Biochemist: What is the target, and where is its site?

Structural biologist: It is the phage PhiH1 repressor protein, or possibly one domain of it. The site is a mostly helical surface, rich in acidic side chains.

Biochemist: The target sequence is: MKPADTYILEFMAQTQAKLKPASIALNVPYSPNWVGQRCRELAKRGLLEHDSENGAYTITENGISVAEREIDAGELEDDGDEE

The starting antibody Fv, numbered sequentially along each chain, is: VH: EVQLQESGPSLVKPSQTLSLTCSVTGDSVSSGSVSWIRKFPGNKLEYMGYIFLAGTVLYHPSLKSRISITRDTSKNQHYLQLSSVTTEDTATYYCANYFLRYWGEGTLVTVSA VL: DIVLTQSPATLSVTPGDSVSLSCRASQSISNKLHWYQQKSHESPRLLIKYASTSLSGIPSRFSGSGSGTDFTLSINSVETEDFGMYFCQQSSSQIYTFGGGTKLEIK

This is the structural model for those sequences.
Amino acid sequence: MKPADTYILEFMAQTQAKLKPASIALNVPYSPNWVGQRCRELAKRGLLEHDSENGAYTITENGISVAEREIDAGELEDDGDEE
Amino acid sequence: EVQLQESGPSLVKPSQTLSLTCSVTGDSVSSGSVSWIRKFPGNKLEYMGYIFLAGTVLYHPSLKSRISITRDTSKNQHYLQLSSVTTEDTATYYCANYFLRYWGEGTLVTVSA
Amino acid sequence: DIVLTQSPATLSVTPGDSVSLSCRASQSISNKLHWYQQKSHESPRLLIKYASTSLSGIPSRFSGSGSGTDFTLSINSVETEDFGMYFCQQSSSQIYTFGGGTKLEIK
Repeated sequence: MKPADTYILEFMAQTQAKLKPASIALNVPYSPNWVGQRCRELAKRGLLEHDSENGAYTITENGISVAEREIDAGELEDDGDEE
Repeated sequence: EVQLQESGPSLVKPSQTLSLTCSVTGDSVSSGSVSWIRKFPGNKLEYMGYIFLAGTVLYHPSLKSRISITRDTSKNQHYLQLSSVTTEDTATYYCANYFLRYWGEGTLVTVSA
Repeated sequence: DIVLTQSPATLSVTPGDSVSLSCRASQSISNKLHWYQQKSHESPRLLIKYASTSLSGIPSRFSGSGSGTDFTLSINSVETEDFGMYFCQQSSSQIYTFGGGTKLEIK
């Protein structure tokens, strides 16, 4: 987990929308390129689902569970890398 | 564990601004994100808005012209302002963490002349 | 706006009865429906998230079911501490909405 991941998962969990990385980046303090990279990694981990036809992502039930642990429990486990 | 506590005046006159503070305690990144909810007489609940970790704010469309949600992360405090109040804004006001798992005790605000 | 309609408005029962509370959404919300209990002079307490997932510490007599537009909170063998208000809430849209509540009261 990178610091951007918590912001992305919070935003995706609140909106529950299907969004491209460029749209997500308008709402988090990270570049579109970095958001794109994190979305791909989060999808590999099963926290987002990638719609390859539209280049968009939605949050999964696992992604919501991770967001809840990171935000509600107050633990941010990986804050060593910043963009 | 996260604890939330609302504070502010319990009586506000019509046309004034209602101002409340939510103080968050506990070791939690969730202290950066808070929802505001109010419960009207008659048990109707209304989600008023939400401040994201990034500091952007989401407002209920019906309140958008009158509501402000802000925070001071150094104090773990969040602020609600509702301008131009009427008696219809009389309610118990709550702050809650992001997923509404932990709620403050609530504070009754009465709008009356 | 996603409207949640709870029924009945009031449910009068004797301790030991099993009951079901209904919440219907004006459009499909998938499983994004959550149930709260609120007793007099208390804050709402989250019981069930995502239609059927119980929170830690919630008695097993509470269970949730449903998907799409029709959702049910079931209480097996109601206990005296269960009386109070029950609200459903949706998280399918950015702005959460709540149902009007069901009052569970002693007969």

Structural biologist: Every structure and outcome here is a model's presumably reasonable guess, not a measurement. Binder residues are labelled heavy or light; all others belong to the target.

Biochemist: First, heavy p.Tyr98Ser + light p.Ser92Ala. Heavy Tyr98, in CDR-H3, hydrogen-bonds to Glu10 and Gln14 and rests against them and Ile71; light Ser92 grazes Gln16. What happens to complex formation?

Structural biologist: It is predicted to be favoured, so this becomes the baseline. Heavy Ser98 bonds to Gln14 through its backbone, heavy Phe99 gains Ile71, and light Ala92 still grazes Gln16. Less bulk may let CDR-H3 settle, though neither mutation is tested alone.

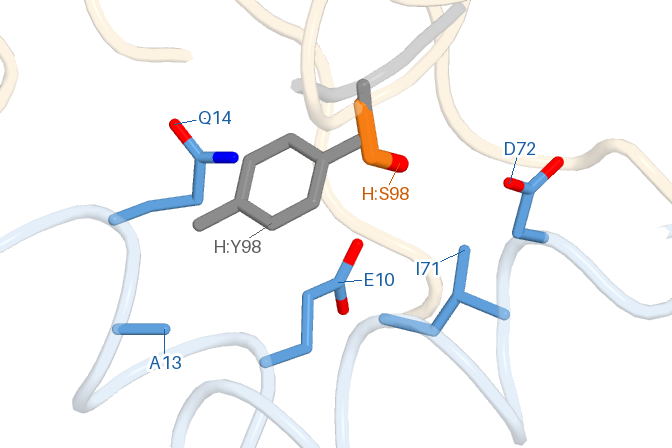
Heavy p.Tyr98Ser near Glu10, Gln14 and Ile71, with the old side chain gray, the new orange and target residues blue. Dashes in these pictures mark polar contacts in a single prediction; the text follows the consensus of the predictions, so the two can differ.

Biochemist: Heavy Ser33 hydrogen-bonds to Glu10, and heavy Phe52 lies against Glu10, Phe11 and Gln14. Is heavy p.Ser33Arg + heavy p.Phe52Gly an improvement or a liability?

Structural biologist: A severe predicted liability. No reliable pose emerges. Glycine gives up the ring's packing, and arginine may be too long despite its complementary charge.

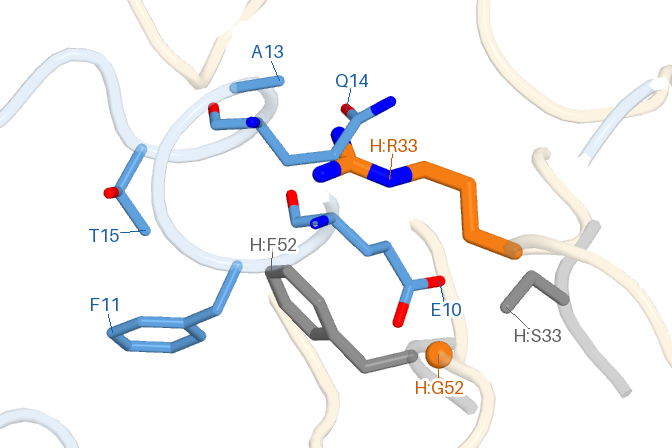
Heavy p.Ser33Arg + heavy p.Phe52Gly on the earlier pose, near Glu10, Phe11 and Gln14.

Biochemist: Heavy Tyr50 hydrogen-bonds to Glu10 and presses on it and Gln14; heavy Arg101 skims Asp72. Rate heavy p.Tyr50Arg + heavy p.Arg101Ile.

Structural biologist: Very harmful, the model suggests. It cannot place the binder confidently. Arginine may be a poor substitute for a rigid ring that both packs and bonds.

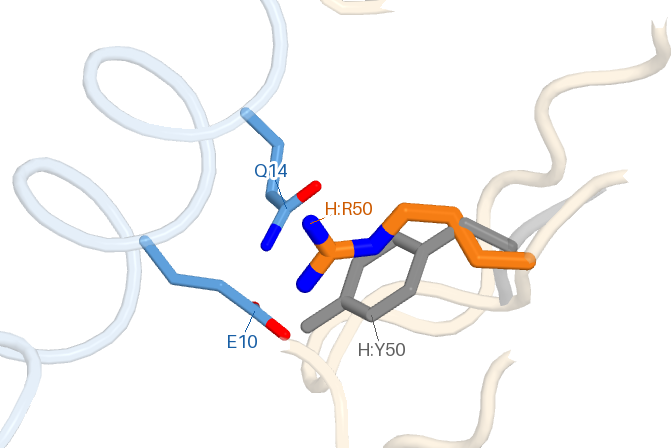
Heavy p.Tyr50Arg on the earlier pose, beside Glu10 and Gln14.

Biochemist: Does heavy p.Phe52Pro + heavy p.Arg101His disrupt association? These replace the ring over Phe11 and the arginine near Asp72.

Structural biologist: Yes, predicted association suffers. Heavy His101 meets Glu68 and Asp72, but heavy Pro52 only brushes Glu10; heavy Tyr50 loses Glu10, and heavy Asn97 its bond to Asp72. The missing ring probably outweighs the gains.

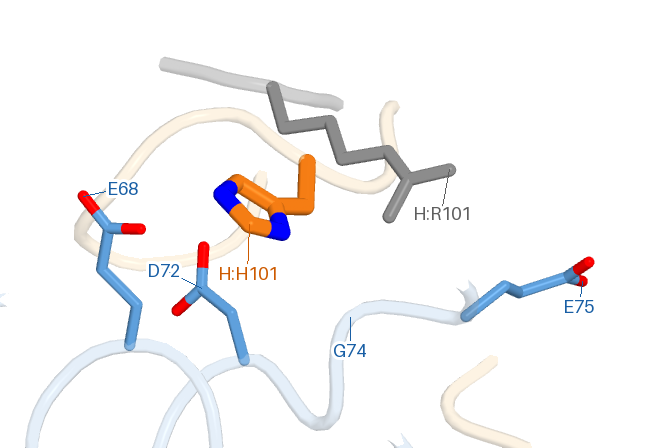
Heavy p.Arg101His near Glu68 and Asp72.

Biochemist: Heavy Ala54 sits against Tyr7, and light Ala92 grazes Gln16. Is binding worse or better with heavy p.Ala54Val + light p.Ala92His?

Structural biologist: Far worse, as modelled. Heavy Val54 trades Tyr7 for Asn27 and Val28, light His92 finds no steady partner, and heavy Asn97 loses its Asp72 bond. Added bulk at either position may disturb the fit.

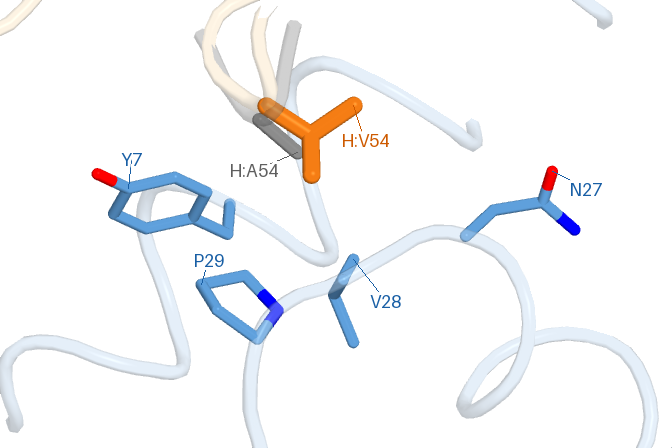
Heavy p.Ala54Val among Tyr7, Asn27 and Val28.

Biochemist: Heavy Leu53 nestles against Tyr7 and Glu10, its backbone bonding to Glu10. What do you expect from heavy p.Leu53Trp + light p.Ala92Phe, the latter beside Gln16?

Structural biologist: Complex formation is predicted to be strongly disfavoured. There is no dependable pose; either large ring might lack room.

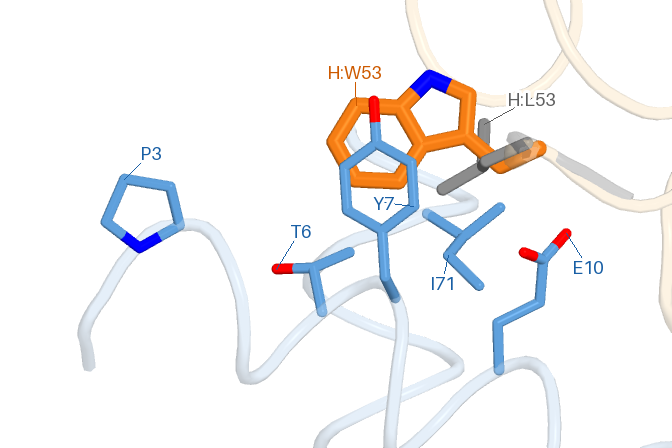
Heavy p.Leu53Trp on the earlier pose, near Tyr7 and Glu10.

Biochemist: Heavy p.Phe52Trp + heavy p.Arg101Lys changes the ring over Phe11 and the cation near Asp72. Improvement or liability?

Structural biologist: A major liability in the prediction. Both mutations look conservative, yet the placement becomes uncertain. The phenylalanine's particular shape may matter, though the lysine could contribute.

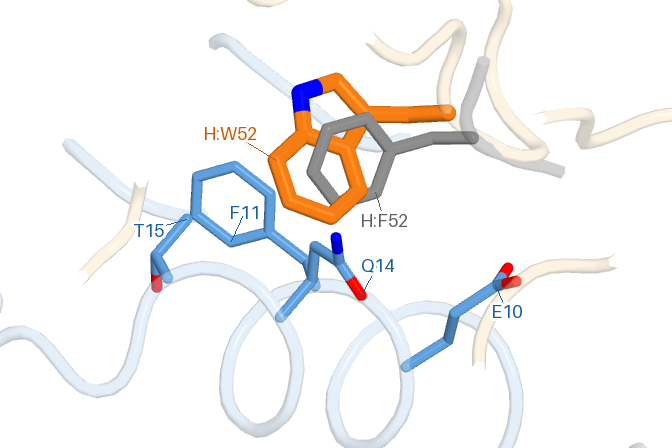
Heavy p.Phe52Trp near Glu10, Phe11 and Gln14.

Biochemist: Rate heavy p.Phe52Val + light p.Asn31Tyr, which replaces that same ring and an amide hydrogen-bonded to Glu61.

Structural biologist: Expected to be very harmful. No convincing pose forms. Valine probably cannot cover the same surface, and tyrosine may forfeit the Glu61 bond.

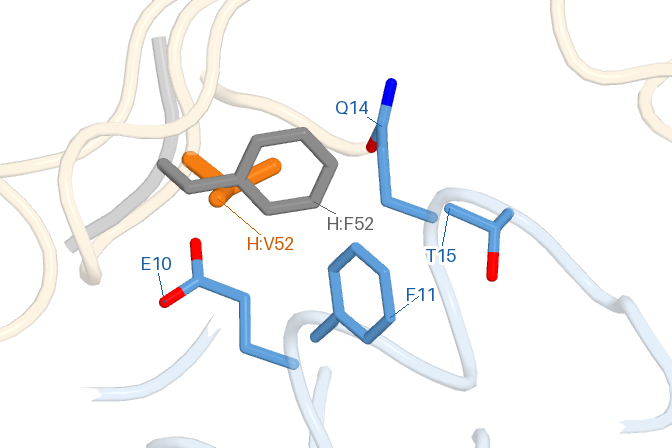
Heavy p.Phe52Val near Glu10, Phe11 and Gln14.

Biochemist: Heavy Ser31 has no steady contact; light Tyr96, in CDR-L3, hydrogen-bonds to Gln14. Does heavy p.Ser31Lys + light p.Tyr96Trp disrupt association?

Structural biologist: No, it is predicted to promote association, and becomes the baseline. Light Trp96 leans on Gln14 instead of bonding, so a broad ring may suit that spot. Heavy Lys31 has no steady partner either, but its charge could complement the acidic target.

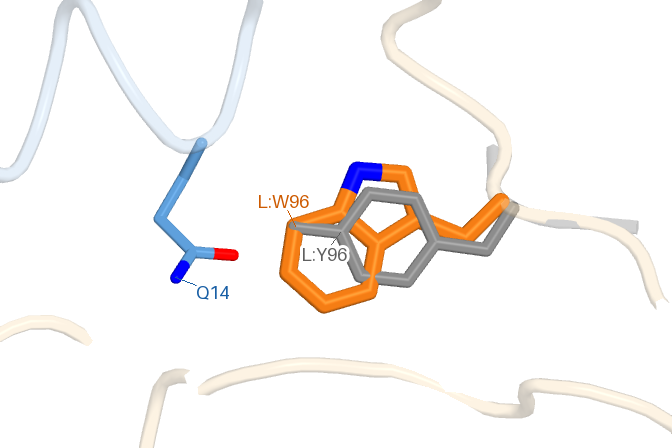
Light p.Tyr96Trp beside Gln14.

Biochemist: Heavy Ser33 bonds to Glu10, and heavy Ser98's backbone to Gln14. Worse or better with heavy p.Ser33Ala + heavy p.Ser98Thr?

Structural biologist: Predicted binding is worse. Both bonds go, despite new ones from the light chain. Heavy Ala33 lacks a hydroxyl for Glu10, and heavy Thr98, only brushing Ile71 and Asp72, may shift the loop with its branch.

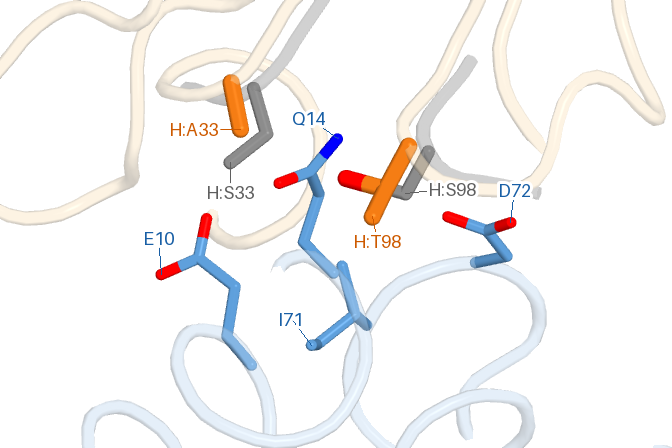
Heavy p.Ser33Ala + heavy p.Ser98Thr near Glu10, Gln14, Ile71 and Asp72.

Biochemist: In this baseline heavy Arg101 forms a salt bridge with Glu77, while light Ala92 grazes Gln16. How does heavy p.Arg101Pro + light p.Ala92Pro affect complex formation?

Structural biologist: The model disfavours it. The pose moves, heavy Pro101 rests on Asp72, and light Pro92 skims Thr15 and Gln16. New CDR-H3 backbone bonds to Asp72 apparently cannot offset the lost salt bridge or the prolines' stiffness.

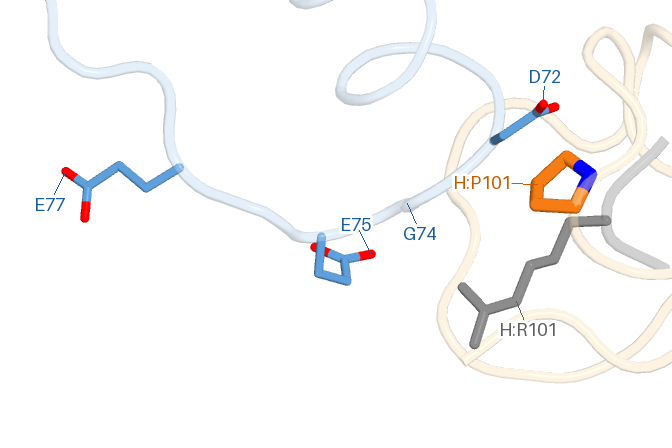
Heavy p.Arg101Pro near Asp72 and Glu77.

Biochemist: Heavy Ile51 brushes Glu10, and heavy Asn97 hydrogen-bonds to Asp72. Does heavy p.Ile51Val + heavy p.Asn97Gln improve binding?

Structural biologist: It's a predicted liability. Neither replacement holds a contact, the binder shifts, and heavy Ser98 swaps its Gln14 bond for Asp72. The longer amide may overshoot its partner.

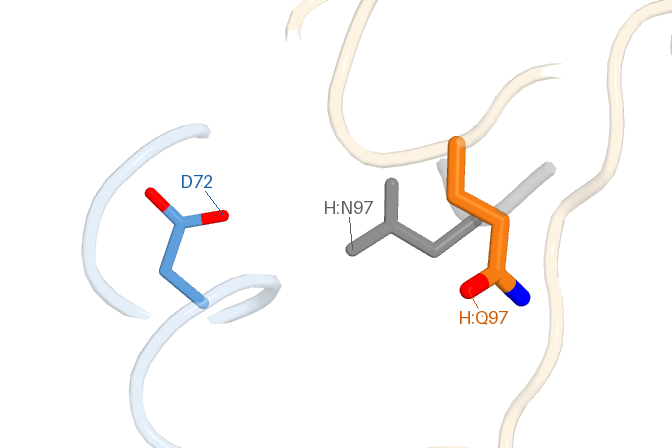
Heavy p.Asn97Gln beside Asp72.

Biochemist: Rate heavy p.Ser98Glu + heavy p.Tyr102Ile. The serine's backbone bonds to Gln14; the tyrosine just reaches Gly74.

Structural biologist: Very harmful, by the prediction. Heavy Glu98 loses that bond and lies against Asp72, where like charges probably repel. Heavy Ile102 makes no lasting contact.

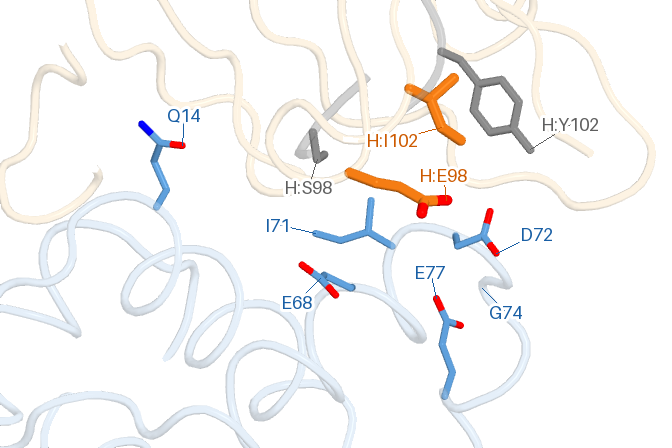
Heavy p.Ser98Glu + heavy p.Tyr102Ile near Gln14, Asp72 and Gly74.

Biochemist: Heavy Ala54 rests on Tyr7; light Ser93 skims Gln14, Thr15 and Gln16. Does heavy p.Ala54Ser + light p.Ser93Ala disrupt association?

Structural biologist: No, predicted association is about the same, so the baseline stays. Heavy Ser54 keeps Tyr7 and bonds to Asn27's backbone, while light Ala93 grazes only Thr15. Such small swaps probably preserve the fit.

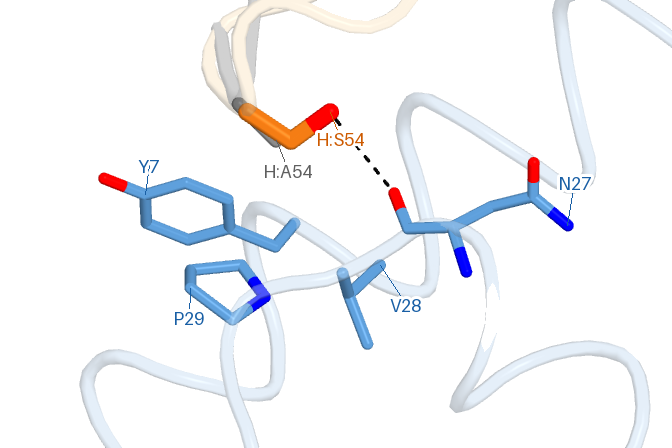
Heavy p.Ala54Ser near Tyr7 and Asn27.

Biochemist: Light Lys32, in CDR-L1, lies against Gln16 and hydrogen-bonds to it. Worse or better with heavy p.Ala54Phe + light p.Lys32Gly, the former at Tyr7?

Structural biologist: Worse, as computed. Heavy Phe54 spreads over Tyr7, Phe11, Asn27, Val28 and Pro29, but light Gly32 loses Gln16. The extra packing may not repay that loss, or the bulk may itself be costly.

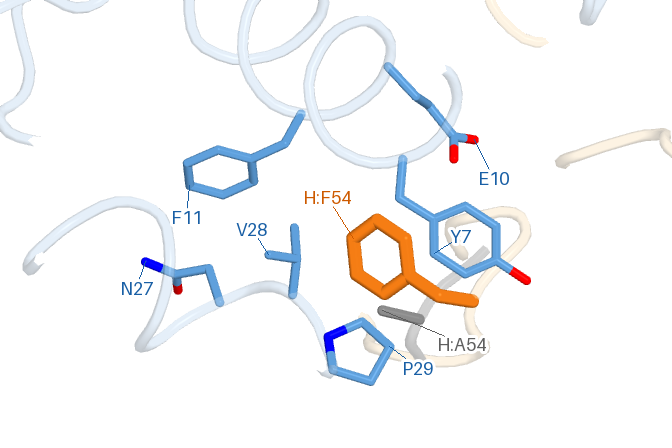
Heavy p.Ala54Phe among Tyr7, Phe11, Asn27, Val28 and Pro29.

Biochemist: Heavy Thr56 leans on Asn27, and light Ser93 skims Gln14 through Gln16. What does heavy p.Thr56Ser + light p.Ser93Pro do to complex formation?

Structural biologist: It is predicted to be favoured, giving a new baseline. Heavy Ser56 releases Asn27, light Pro93 settles against Gln16, and the backbones of heavy Ser98 and Phe99 bond to Asp72. Proline may brace CDR-L3, though either mutation could be responsible. Those Asp72 bonds also appear in poorer variants, so alone they explain little.

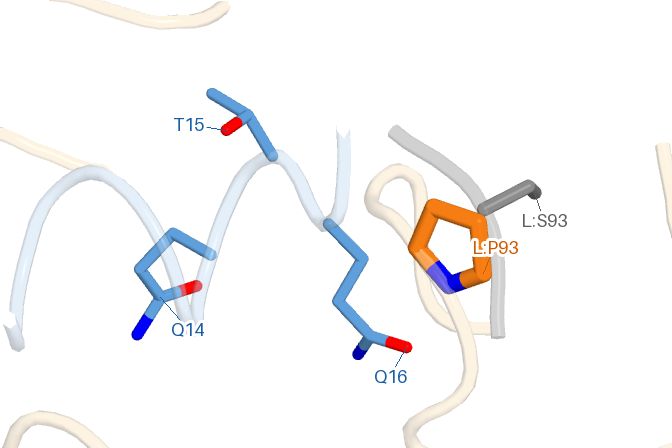
Light p.Ser93Pro beside Gln14, Thr15 and Gln16.

Biochemist: Which design is best overall?

Structural biologist: That last variant, with a confidently modelled interface and predicted binding far better than the start. It carries heavy p.Ser31Lys + p.Thr56Ser + p.Tyr98Ser and light p.Ser92Ala + p.Ser93Pro + p.Tyr96Trp.

Its sequence is: VH: EVQLQESGPSLVKPSQTLSLTCSVTGDSVSKGSVSWIRKFPGNKLEYMGYIFLAGSVLYHPSLKSRISITRDTSKNQHYLQLSSVTTEDTATYYCANSFLRYWGEGTLVTVSA VL: DIVLTQSPATLSVTPGDSVSLSCRASQSISNKLHWYQQKSHESPRLLIKYASTSLSGIPSRFSGSGSGTDFTLSINSVETEDFGMYFCQQSAPQIWTFGGGTKLEIK

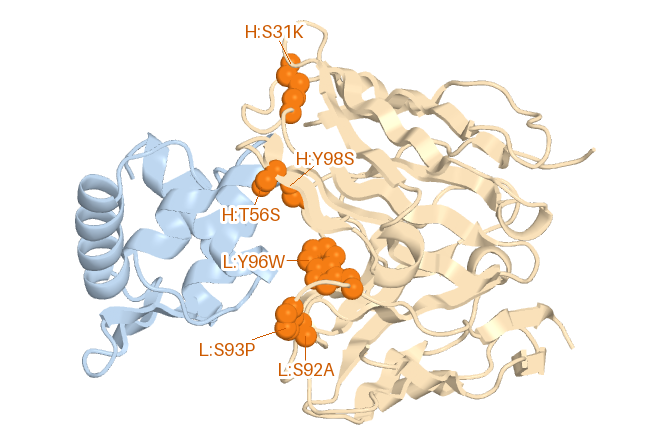
The final complex, target pale blue and binder pale orange, with side chains that differ from the start as orange spheres.

Biochemist: So what does this target want from a binder?

Structural biologist: With every mutation paired, individual credit is inferred. Around Glu10 and Gln14, the predictions favour hydroxyls at heavy Ser33 and Tyr50, the ring of heavy Phe52, and light Trp96's broad face. Tyr7 suits heavy Leu53 and a small side chain at heavy 54. Asp72 suits short, neutral heavy Asn97 and Ser98, with heavy Phe99 covering Ala13, Ala67 and Glu68. Light Lys32 and Pro93 hold Gln16, and light Lys49 pairs with Glu68.

The predictions argue against replacing heavy Phe52 or Arg101, adding bulk at heavy 53, heavy 54 or light 92, putting arginine at heavy 33 or 50, and placing an acid beside Asp72.